# Minibinder substitutions against an ABM domain-containing protein

The target was an ABM domain-containing protein from Actinomycetes.

Target sequence: MSDHSKAPVAPVEAYEPPYYVAVFTAVRTQDQSGYSETNARMEDLVKDVPGFLGMDHAQTPGGLSITVGYFRDTDALTEWRSNAEHGAAQKRGQVEWYQSYTLHVAKVERSHGFKRT

Starting minibinder: SEEEERRFQRLMKQITRQLKELKKKYGLSDDEVAFIVDKIMIIFLMSGGDLDVLDEIAAIQQAILDENAETPEEIEAALAELMRQLIALMMSQ

Structure prediction before any mutation:
Amino acid sequence: MSDHSKAPVAPVEAYEPPYYVAVFTAVRTQDQSGYSETNARMEDLVKDVPGFLGMDHAQTPGGLSITVGYFRDTDALTEWRSNAEHGAAQKRGQVEWYQSYTLHVAKVERSHGFKRT
Amino acid sequence: SEEEERRFQRLMKQITRQLKELKKKYGLSDDEVAFIVDKIMIIFLMSGGDLDVLDEIAAIQQAILDENAETPEEIEAALAELMRQLIALMMSQ
């Protein structure tokens, strides 16, 4: 069944592992937060990028945001993640956009999904 | 170094300025700009804080700003191309 102009909000599928995730959690310096439905336009604009499995994004009133990117296969992502995620963030922790943020990169070894029909 | 810090600040100001121009040209909401900002930061962090990556992001944004997108369809296509290039850059890190 096709939707009108865009897909409804849904989590990224539980793809067959292995694959990779990057989790970016941030508190912004300026309140521009909204609920995740406001980013649906941007997610619809990115389709069929090879190796990119999708992205989940959520924001709350009060400034917390979480972005989870899903990647089918990236040796480069696995290799540099441990070197960069905390060192670069701490060194550049005074980016004017954020009060604070973290990046975690991980390999997904198990997944499960449910979708109500 | 002090030169690297000055370069970083210059690039961040450039990217921020470009985001304001993109917002105006493509009719983005504040939340949509924040979405793009988060992707830019993810790319930078995944690169290990590589300032050349910020140069590349600025070049991508400038190329999109320089397009002659006038109709709603052309504007949507330019936005889609921006996102595609940012995602591709993210994956190459």
């Amino acid at each position: 069944m096709s939707d009108h102009s865009k897909a409804p909000v849904a989590p990224v599928e539980a793809y067959e592992p292995p694959y990779y995730v990057a989790v970016f959690t941030a508190v912004r310096t300026q309140d521009q937060s909204g609920y995740s439905e406001t980013n649906a336009r941007m997610e619809d604009l990115v389709k069929d990028v090879p190796g990119f499995l999708g992205m989940d994004h959520a924001q709350t009133p009060g400034g917390l945001s979480i972005t989870v990117g899903y990647f089918r296969d990236t040796d480069a992502l696995t290799e540099w993640r441990s070197n960069a995620e905390h060192g670069a963030a701490q060194k550049r922790g005074q980016v004017e956009w954020y009060q604070s943020y973290t990046l975690h990169v991980a390999k997904v070894e198990r997944s499960h999904g449910f979708k109500r029909t | 170094s002090e030169e690297e810090e000055r370069r970083f600040q210059r690039l961040m100001k450039q990217i921020t300025r470009q985001l304001k121009e993109l917002k105006k040209k493509y009719g983005l909401s504040d939340d949509e700009v924040a979405f793009i900002v988060d992707k830019i930061m993810i790319i930078f962090l995944m690169s290990g804080g590589d300032l050349d990556v910020l140069d590349e992001i600025a070049a991508i944004q400038q190329a999109i700003l320089d397009e002659n997108a006038e109709t709603p369809e052309e504007i949507e296509a330019a936005l889609a191309e921006l996102m595609r290039q940012l995602i591709a850059l993210m994956m190459s890190q």

All structures and binding effects described here were computed, and none was measured.

## Helix 2 and its surroundings

The first round combined D30F and L51F in the binder, where Asp30 grazed target Gln32 and Leu51 grazed target Arg92. The variant ranked lower, so the start remained the working design. Phe51 settled against Arg92, while Phe30 stayed marginal. Exposing an aromatic ring in place of a charge may have been costly, but the two effects could not be separated.

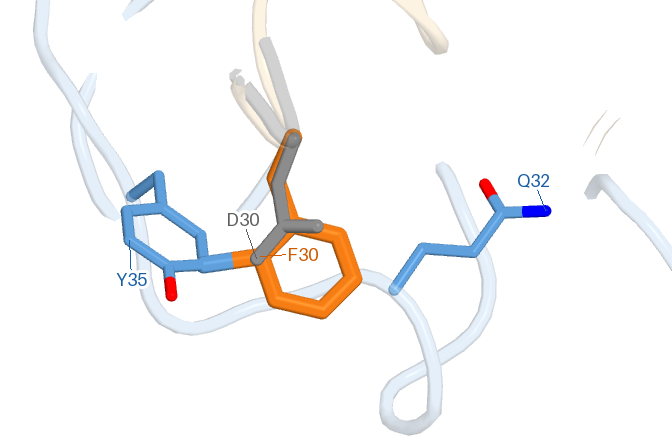
D30F beside target Gln32 and Tyr35, with the old side chain gray, the new one orange and target residues blue. Here and below, any dashes link polar atoms that lie close in one sampled model; the description keeps to bonds found in a majority of the models.

Next came A34W with M46W. Ala34 had rested on target Arg28 and shared a backbone hydrogen bond with it, while Met46 lay against target Leu77 and Trp80. Predicted affinity was about the same, and like every tie that followed, the variant was set aside. Trp34 reached target Arg28, Gln32 and Trp97 without the hydrogen bond, and Trp46 met Ala22, Phe71, Leu77 and Val105. Gains and losses may have cancelled.

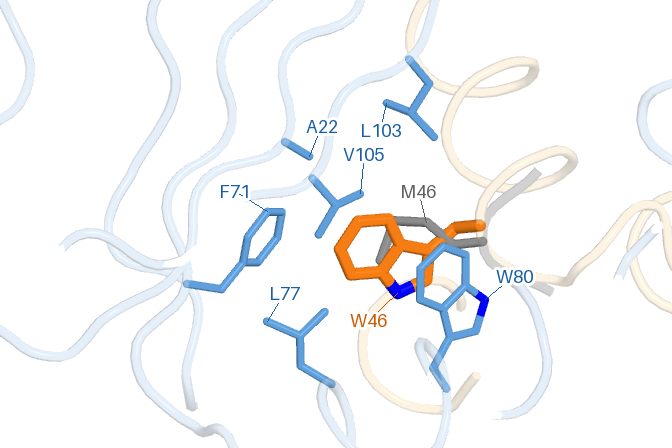
M46W among target Ala22, Phe71, Leu77, Trp80 and Val105.

On helix 4, I75K changed a residue with no persistent target contact, and I87V shortened one that sat on target Val46, Val49 and Phe52. The pair ranked level with the working design. Lys75 remained off the interface and Val87 kept the same partners, suggesting that this patch could accept a smaller branched side chain. Some helix 2 contacts also shifted.

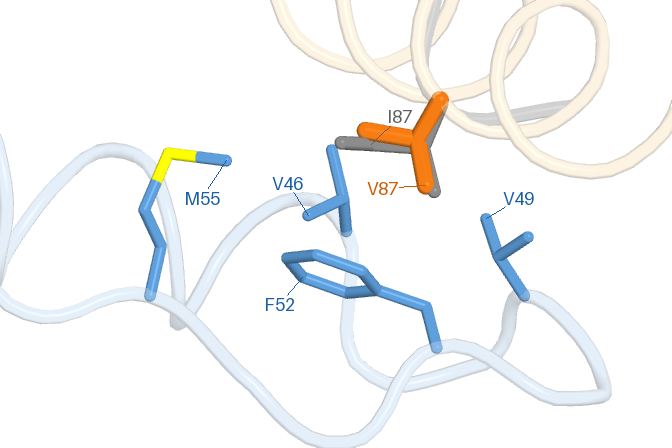
I87V against target Val46, Val49 and Phe52.

F44Y added a hydroxyl to a binder ring that leaned on target Arg92. Predicted binding hardly moved. Tyr44 only skimmed target Ala89, Arg92 and Gly93, so the original packing probably contributed little.

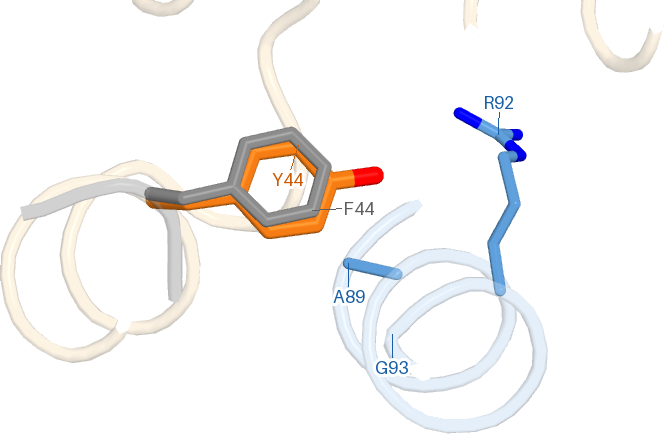
F44Y near target Ala89, Arg92 and Gly93.

Binder Leu45, nestled against target Phe24, Tyr101 and Leu103, was shortened by L45T. The ranking was essentially unchanged. Thr45 kept Leu103 and made a backbone hydrogen bond with target Trp80, while binder Met41 picked up Tyr101, perhaps compensating for the lost packing.

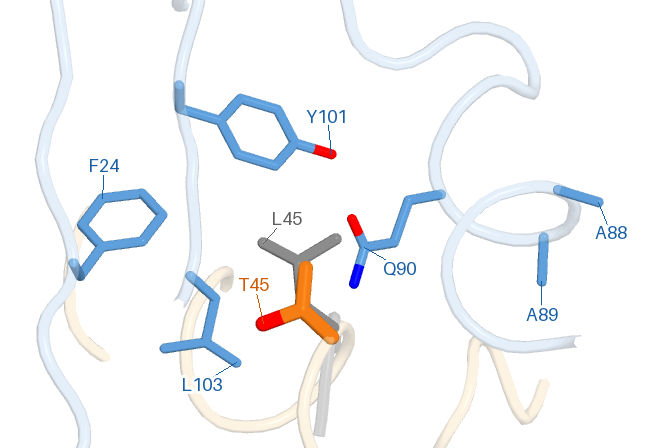
L45T with target Phe24, Tyr101 and Leu103.

E32D trimmed a glutamate that formed a salt bridge with target Arg41 and touched target Met42. It was expected to leave affinity much as it was. Asp32 preserved both interactions and hydrogen-bonded to target Thr38, amid small exchanges nearby. Either acid apparently had enough reach.

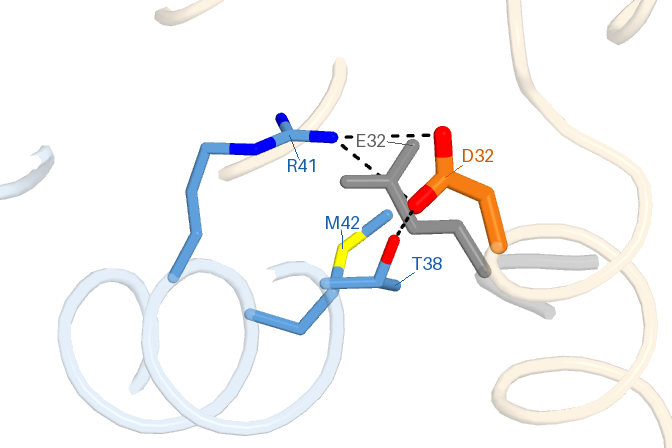
E32D beside target Thr38, Arg41 and Met42.

On helix 1, F8Y altered a ring lying across target Arg92 and Val95. The variant tied with the working design. Tyr8 stayed on Arg92 and hydrogen-bonded to its backbone but left Val95, plausibly an even trade.

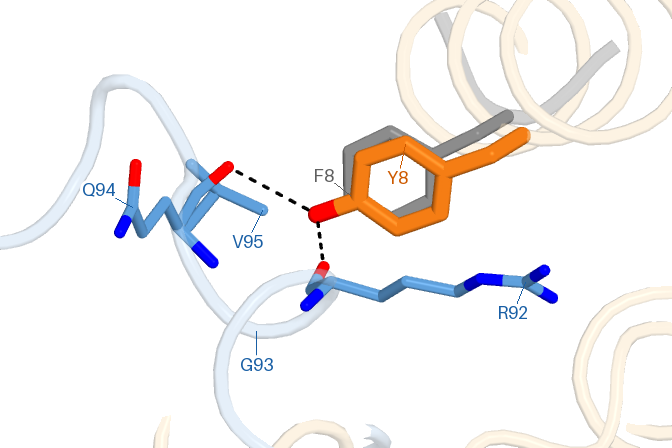
F8Y alongside target Arg92 through Val95.

## The central sheet and the helix 4 flank

K39I replaced a binder lysine lying against Met55 and Thr67 on the target's strands. This variant was predicted to bind more tightly and became the working design. Ile39 retained only Met55, so added contacts did not explain the gain. More likely, isoleucine avoided the cost of stripping water from a charged group that had no acidic partner.

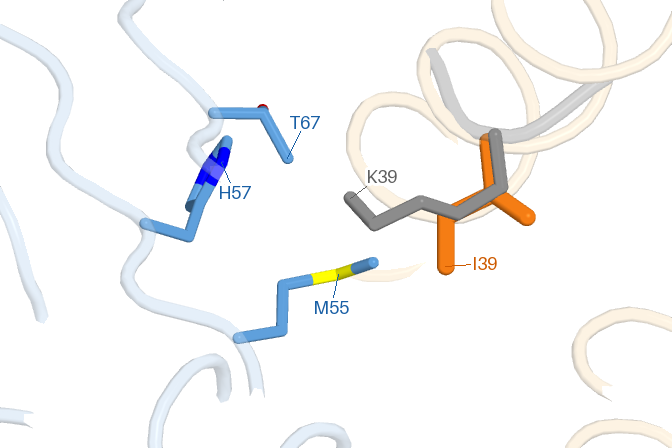
K39I facing target Met55, His57 and Thr67.

The following round paired I42E with L79F. Binder Ile42 had covered target Phe24 and Thr67, whereas Leu79 only brushed target Arg41 and Leu45. Together they were expected to reduce affinity, and both were dropped. Glu42 lay against target Phe24 and Leu103, Phe79 packed more extensively than the leucine had, and binder Met46 lost target Trp80. A carboxylate in nonpolar surroundings was the likelier culprit, although it was not tested alone.

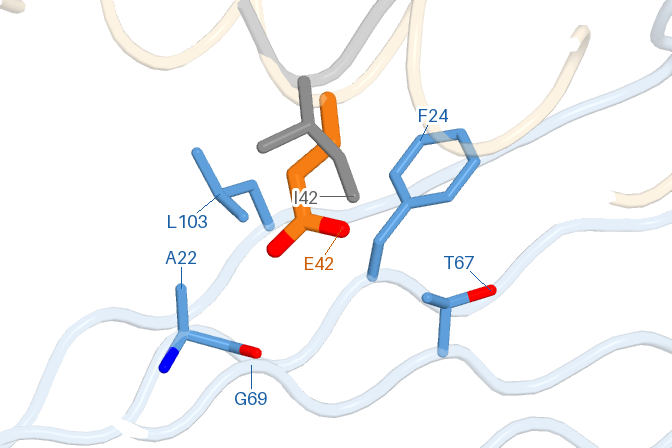
I42E among target Phe24, Thr67 and Leu103.

M91W enlarged a binder residue that by then touched target Val49, Gly51, Phe52 and Phe71. No real change in binding was predicted. Trp91 kept Gly51 and Phe71 but exchanged the others for target Thr74, so the extra bulk seemed merely to move the contact.

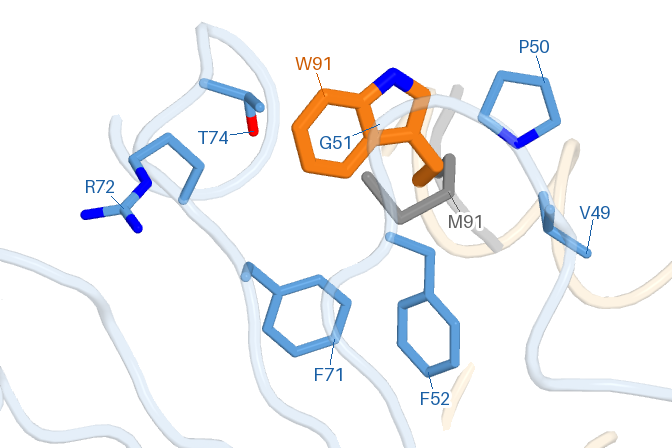
M91W near target Val49, Gly51, Phe52, Phe71 and Thr74.

L45R revisited binder Leu45, which contacted target Phe24, Tyr101 and Leu103 and now had a backbone hydrogen bond with Trp80. The variant was predicted to bind more weakly and was discarded. Arg45 kept only Tyr101 and found a hydrogen bond to the backbone of target Gln90. Since threonine had been tolerated, arginine's charge and length probably mattered more than the loss of leucine itself.

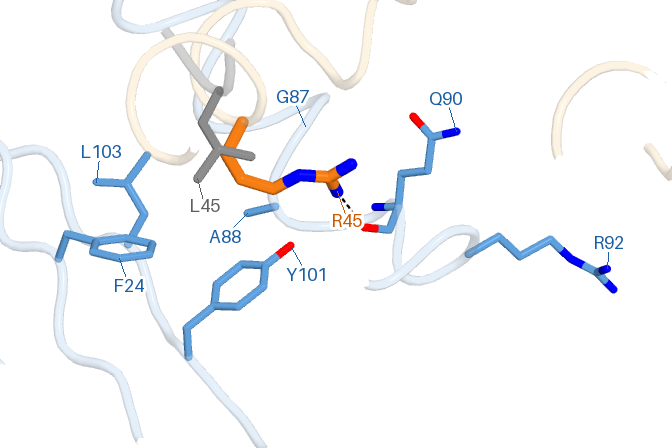
L45R with target Phe24, Gln90, Tyr101 and Leu103.

A88R and M91K put positive charges near the binder's C terminus. Ala88 had scarcely reached target Val49, while Met91 sat on Val49, Gly51, Phe52 and Phe71. The ranking held steady. Arg88 remained peripheral, Lys91 lay along target Pro50, Gly51 and Phe71, and binder Met46 lost its packing with target Trp80. At this edge, the charges could presumably stay in water.

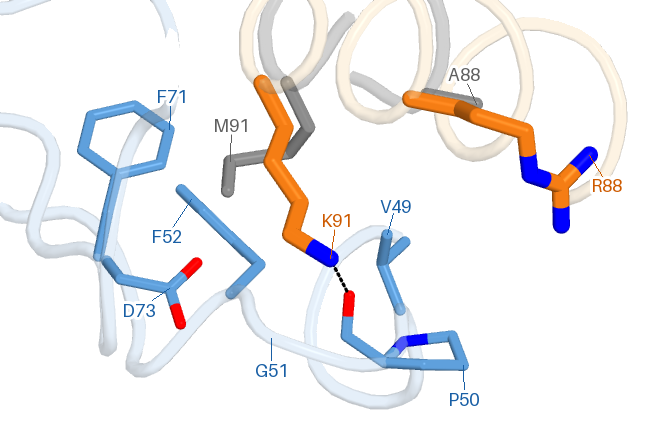
M91K and A88R by target Val49, Pro50, Gly51 and Phe71.

D38W was then combined with M46V. Binder Asp38 had touched target Phe24, formed a salt bridge with Arg28 and hydrogen-bonded to Ser65 and Tyr98; binder Met46 contacted target Phe71 and Trp80. The combination ranked lower and was not kept. Trp38 spread over target Phe24, Phe52, Met55, Thr67 and Gly69, Val46 touched only Leu77, and binder Ile39 lost Met55. Dismantling the aspartate's polar network plausibly outweighed the new packing, though the smaller Val46 may have contributed.

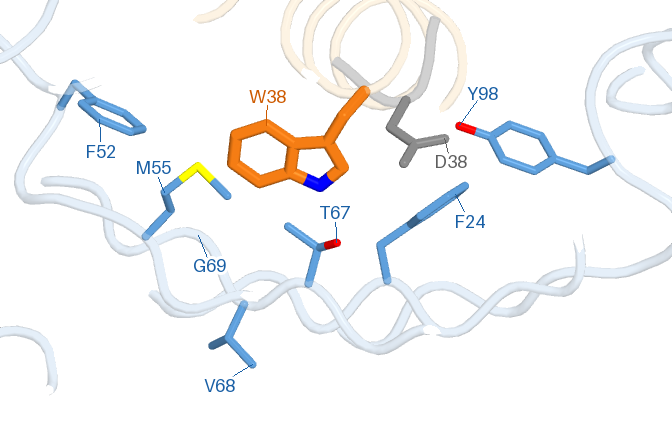
D38W amid target Phe24, Phe52, Met55, Thr67 and Tyr98.

## The loops and the rim

G49Q gave a side chain to a binder loop glycine that had only fleeting contact with target Lys91. The substitution was expected to enhance affinity, and it joined K39I in the working design. Gln49 lay against target Arg92 and made a backbone hydrogen bond with it. That contact may have secured the rim, and replacing glycine may also have stiffened the loop.

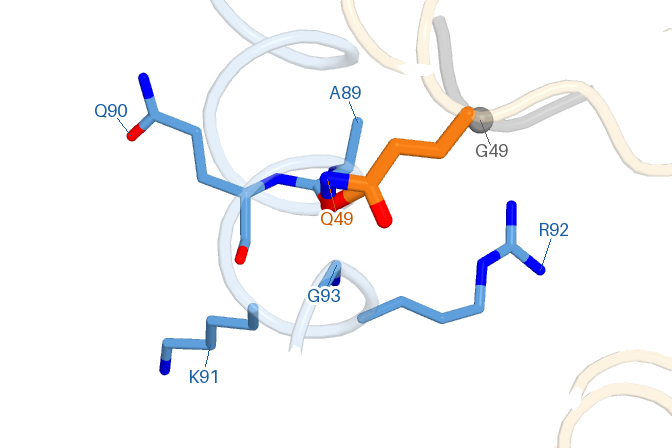
G49Q next to target Ala89 through Gly93.

L79H changed the binder leucine at the fringe of target Arg41 and Leu45. Predicted affinity stayed comparable. His79 made no lasting contact, and binder Glu32 lost its salt bridge to Arg41 and, along with Ile36, its packing on target Met42. This part of the rim appeared forgiving.

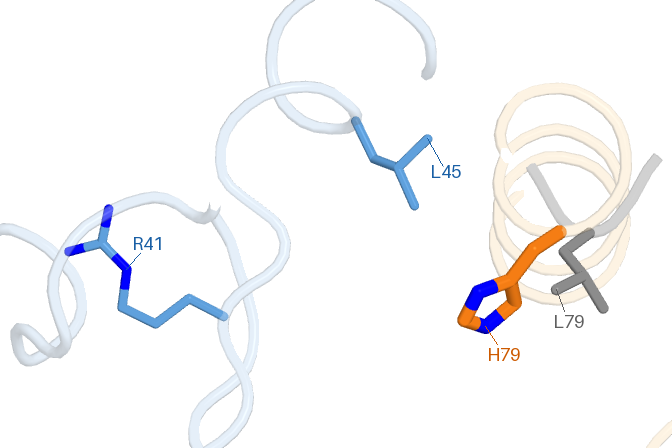
L79H opposite target Arg41 and Leu45.

With M90L, a binder methionine resting on target Met55 became a branched residue. It ranked neither higher nor lower. Leu90 touched target Phe71 instead, apparently swapping one hydrophobic contact for another of similar worth.

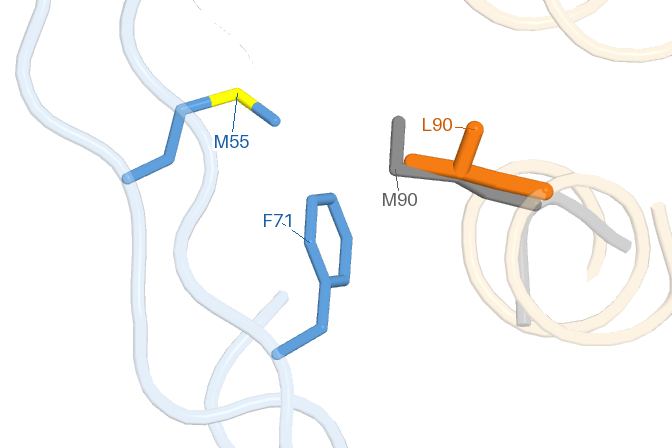
M90L with target Met55 and Phe71.

S29T added a methyl group to a binder loop residue with no regular target partner. The prediction was much the same as for the working design. Thr29 just reached target Thr38, probably too lightly to matter.

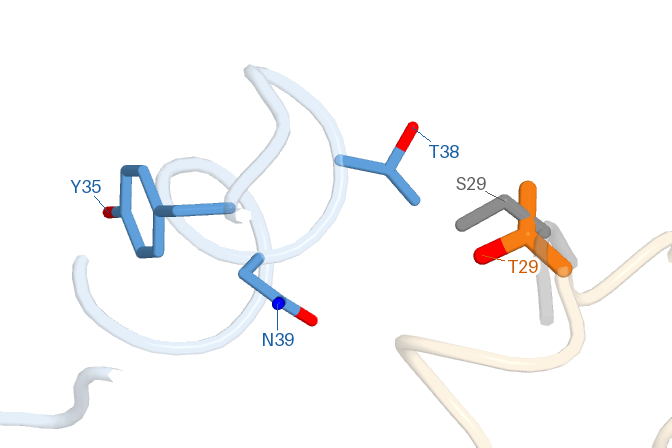
S29T near target Tyr35, Thr38 and Asn39.

## The contact faces of helices 2 and 4

V37Q and I42M came together, at binder positions where Val37 touched target Trp97 and Ile42 covered target Phe24 and Thr67. The pair ranked higher, and both entered the working design. Gln37 kept Trp97 while adding a hydrogen bond to target Arg28 and a backbone hydrogen bond with Tyr98. Binder Met42 kept the isoleucine's partners and extended to target Ala22. Nearby, binder Leu19 gained Trp97, and Ala34 gave up its hydrogen bond with Arg28. Better polar pairing and fuller packing were both plausible causes, and neither substitution could be credited alone.

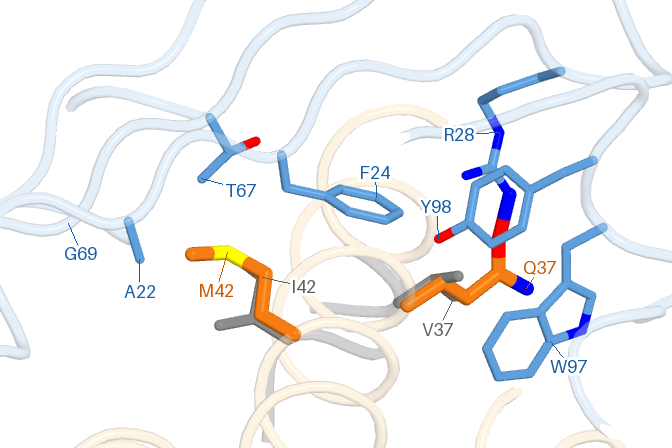
I42M and V37Q with target Ala22, Phe24, Arg28, Thr67, Trp97 and Tyr98.

L79M put a more flexible chain where binder Leu79 lightly met target Arg41 and Leu45. Expected affinity was little altered. Met79 only grazed that target leucine, and binder Glu76 lost contact with it. As with histidine, position 79 seemed to have little influence.

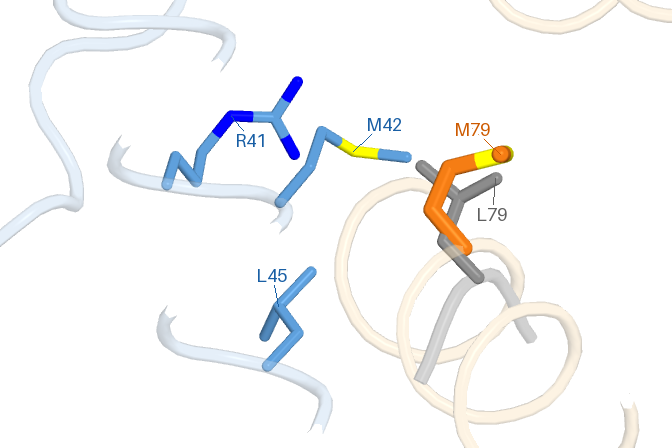
L79M beside target Arg41, Met42 and Leu45.

## The whole interface

The best design carried V37Q, K39I, I42M and G49Q. It ranked far higher than the start, and its interface was predicted with confidence.

Final sequence: SEEEERRFQRLMKQITRQLKELKKKYGLSDDEVAFIQDIIMMIFLMSGQDLDVLDEIAAIQQAILDENAETPEEIEAALAELMRQLIALMMSQ

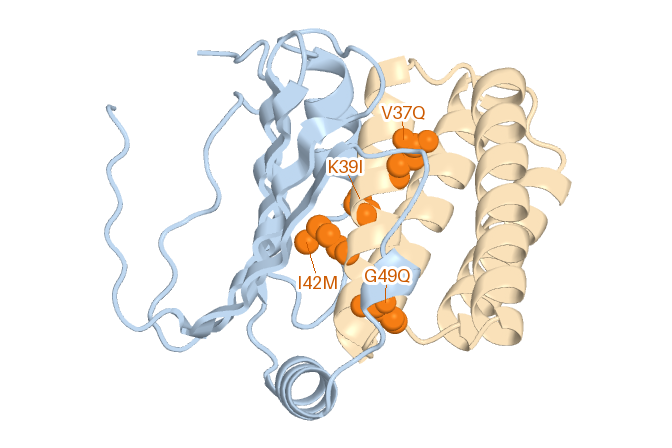
The final complex, with the target pale blue, the binder pale orange and side chains that differ from the start as orange spheres.

The predictions favored a binder whose helix 2 presented an uncharged, hydrophobic face to the target's strands. Binder Ile39 met target Met55, while binder Met41, Met42, Leu45 and Met46 together covered target Ala22, Phe24, Thr67, Phe71, Tyr101 and Leu103. Beside that face, the preferred residues were polar and well paired: Asp38 engaging target Arg28, Ser65 and Tyr98, and Gln37, introduced together with the methionine at 42, sharing Arg28 and Tyr98.

The flanks were largely nonpolar. Binder Phe8, Met12, Ile15 and Leu19 lay around target Val95 and Trp97, while binder Phe35, Met83 and Ile87 covered the stretch from target Met42 to Phe52. Glutamine was favored over glycine at binder position 49, although its Arg92 contact did not persist in the final model, where binder Glu4 formed a salt bridge with that arginine.

The predictions argued against unpaired charges at binder positions 39 and 45, and probably at 42, and against trading Asp38 for bulk, though the evidence at 42 and 38 came from paired substitutions. Larger aromatic residues and conservative swaps around the rim brought no predicted advantage.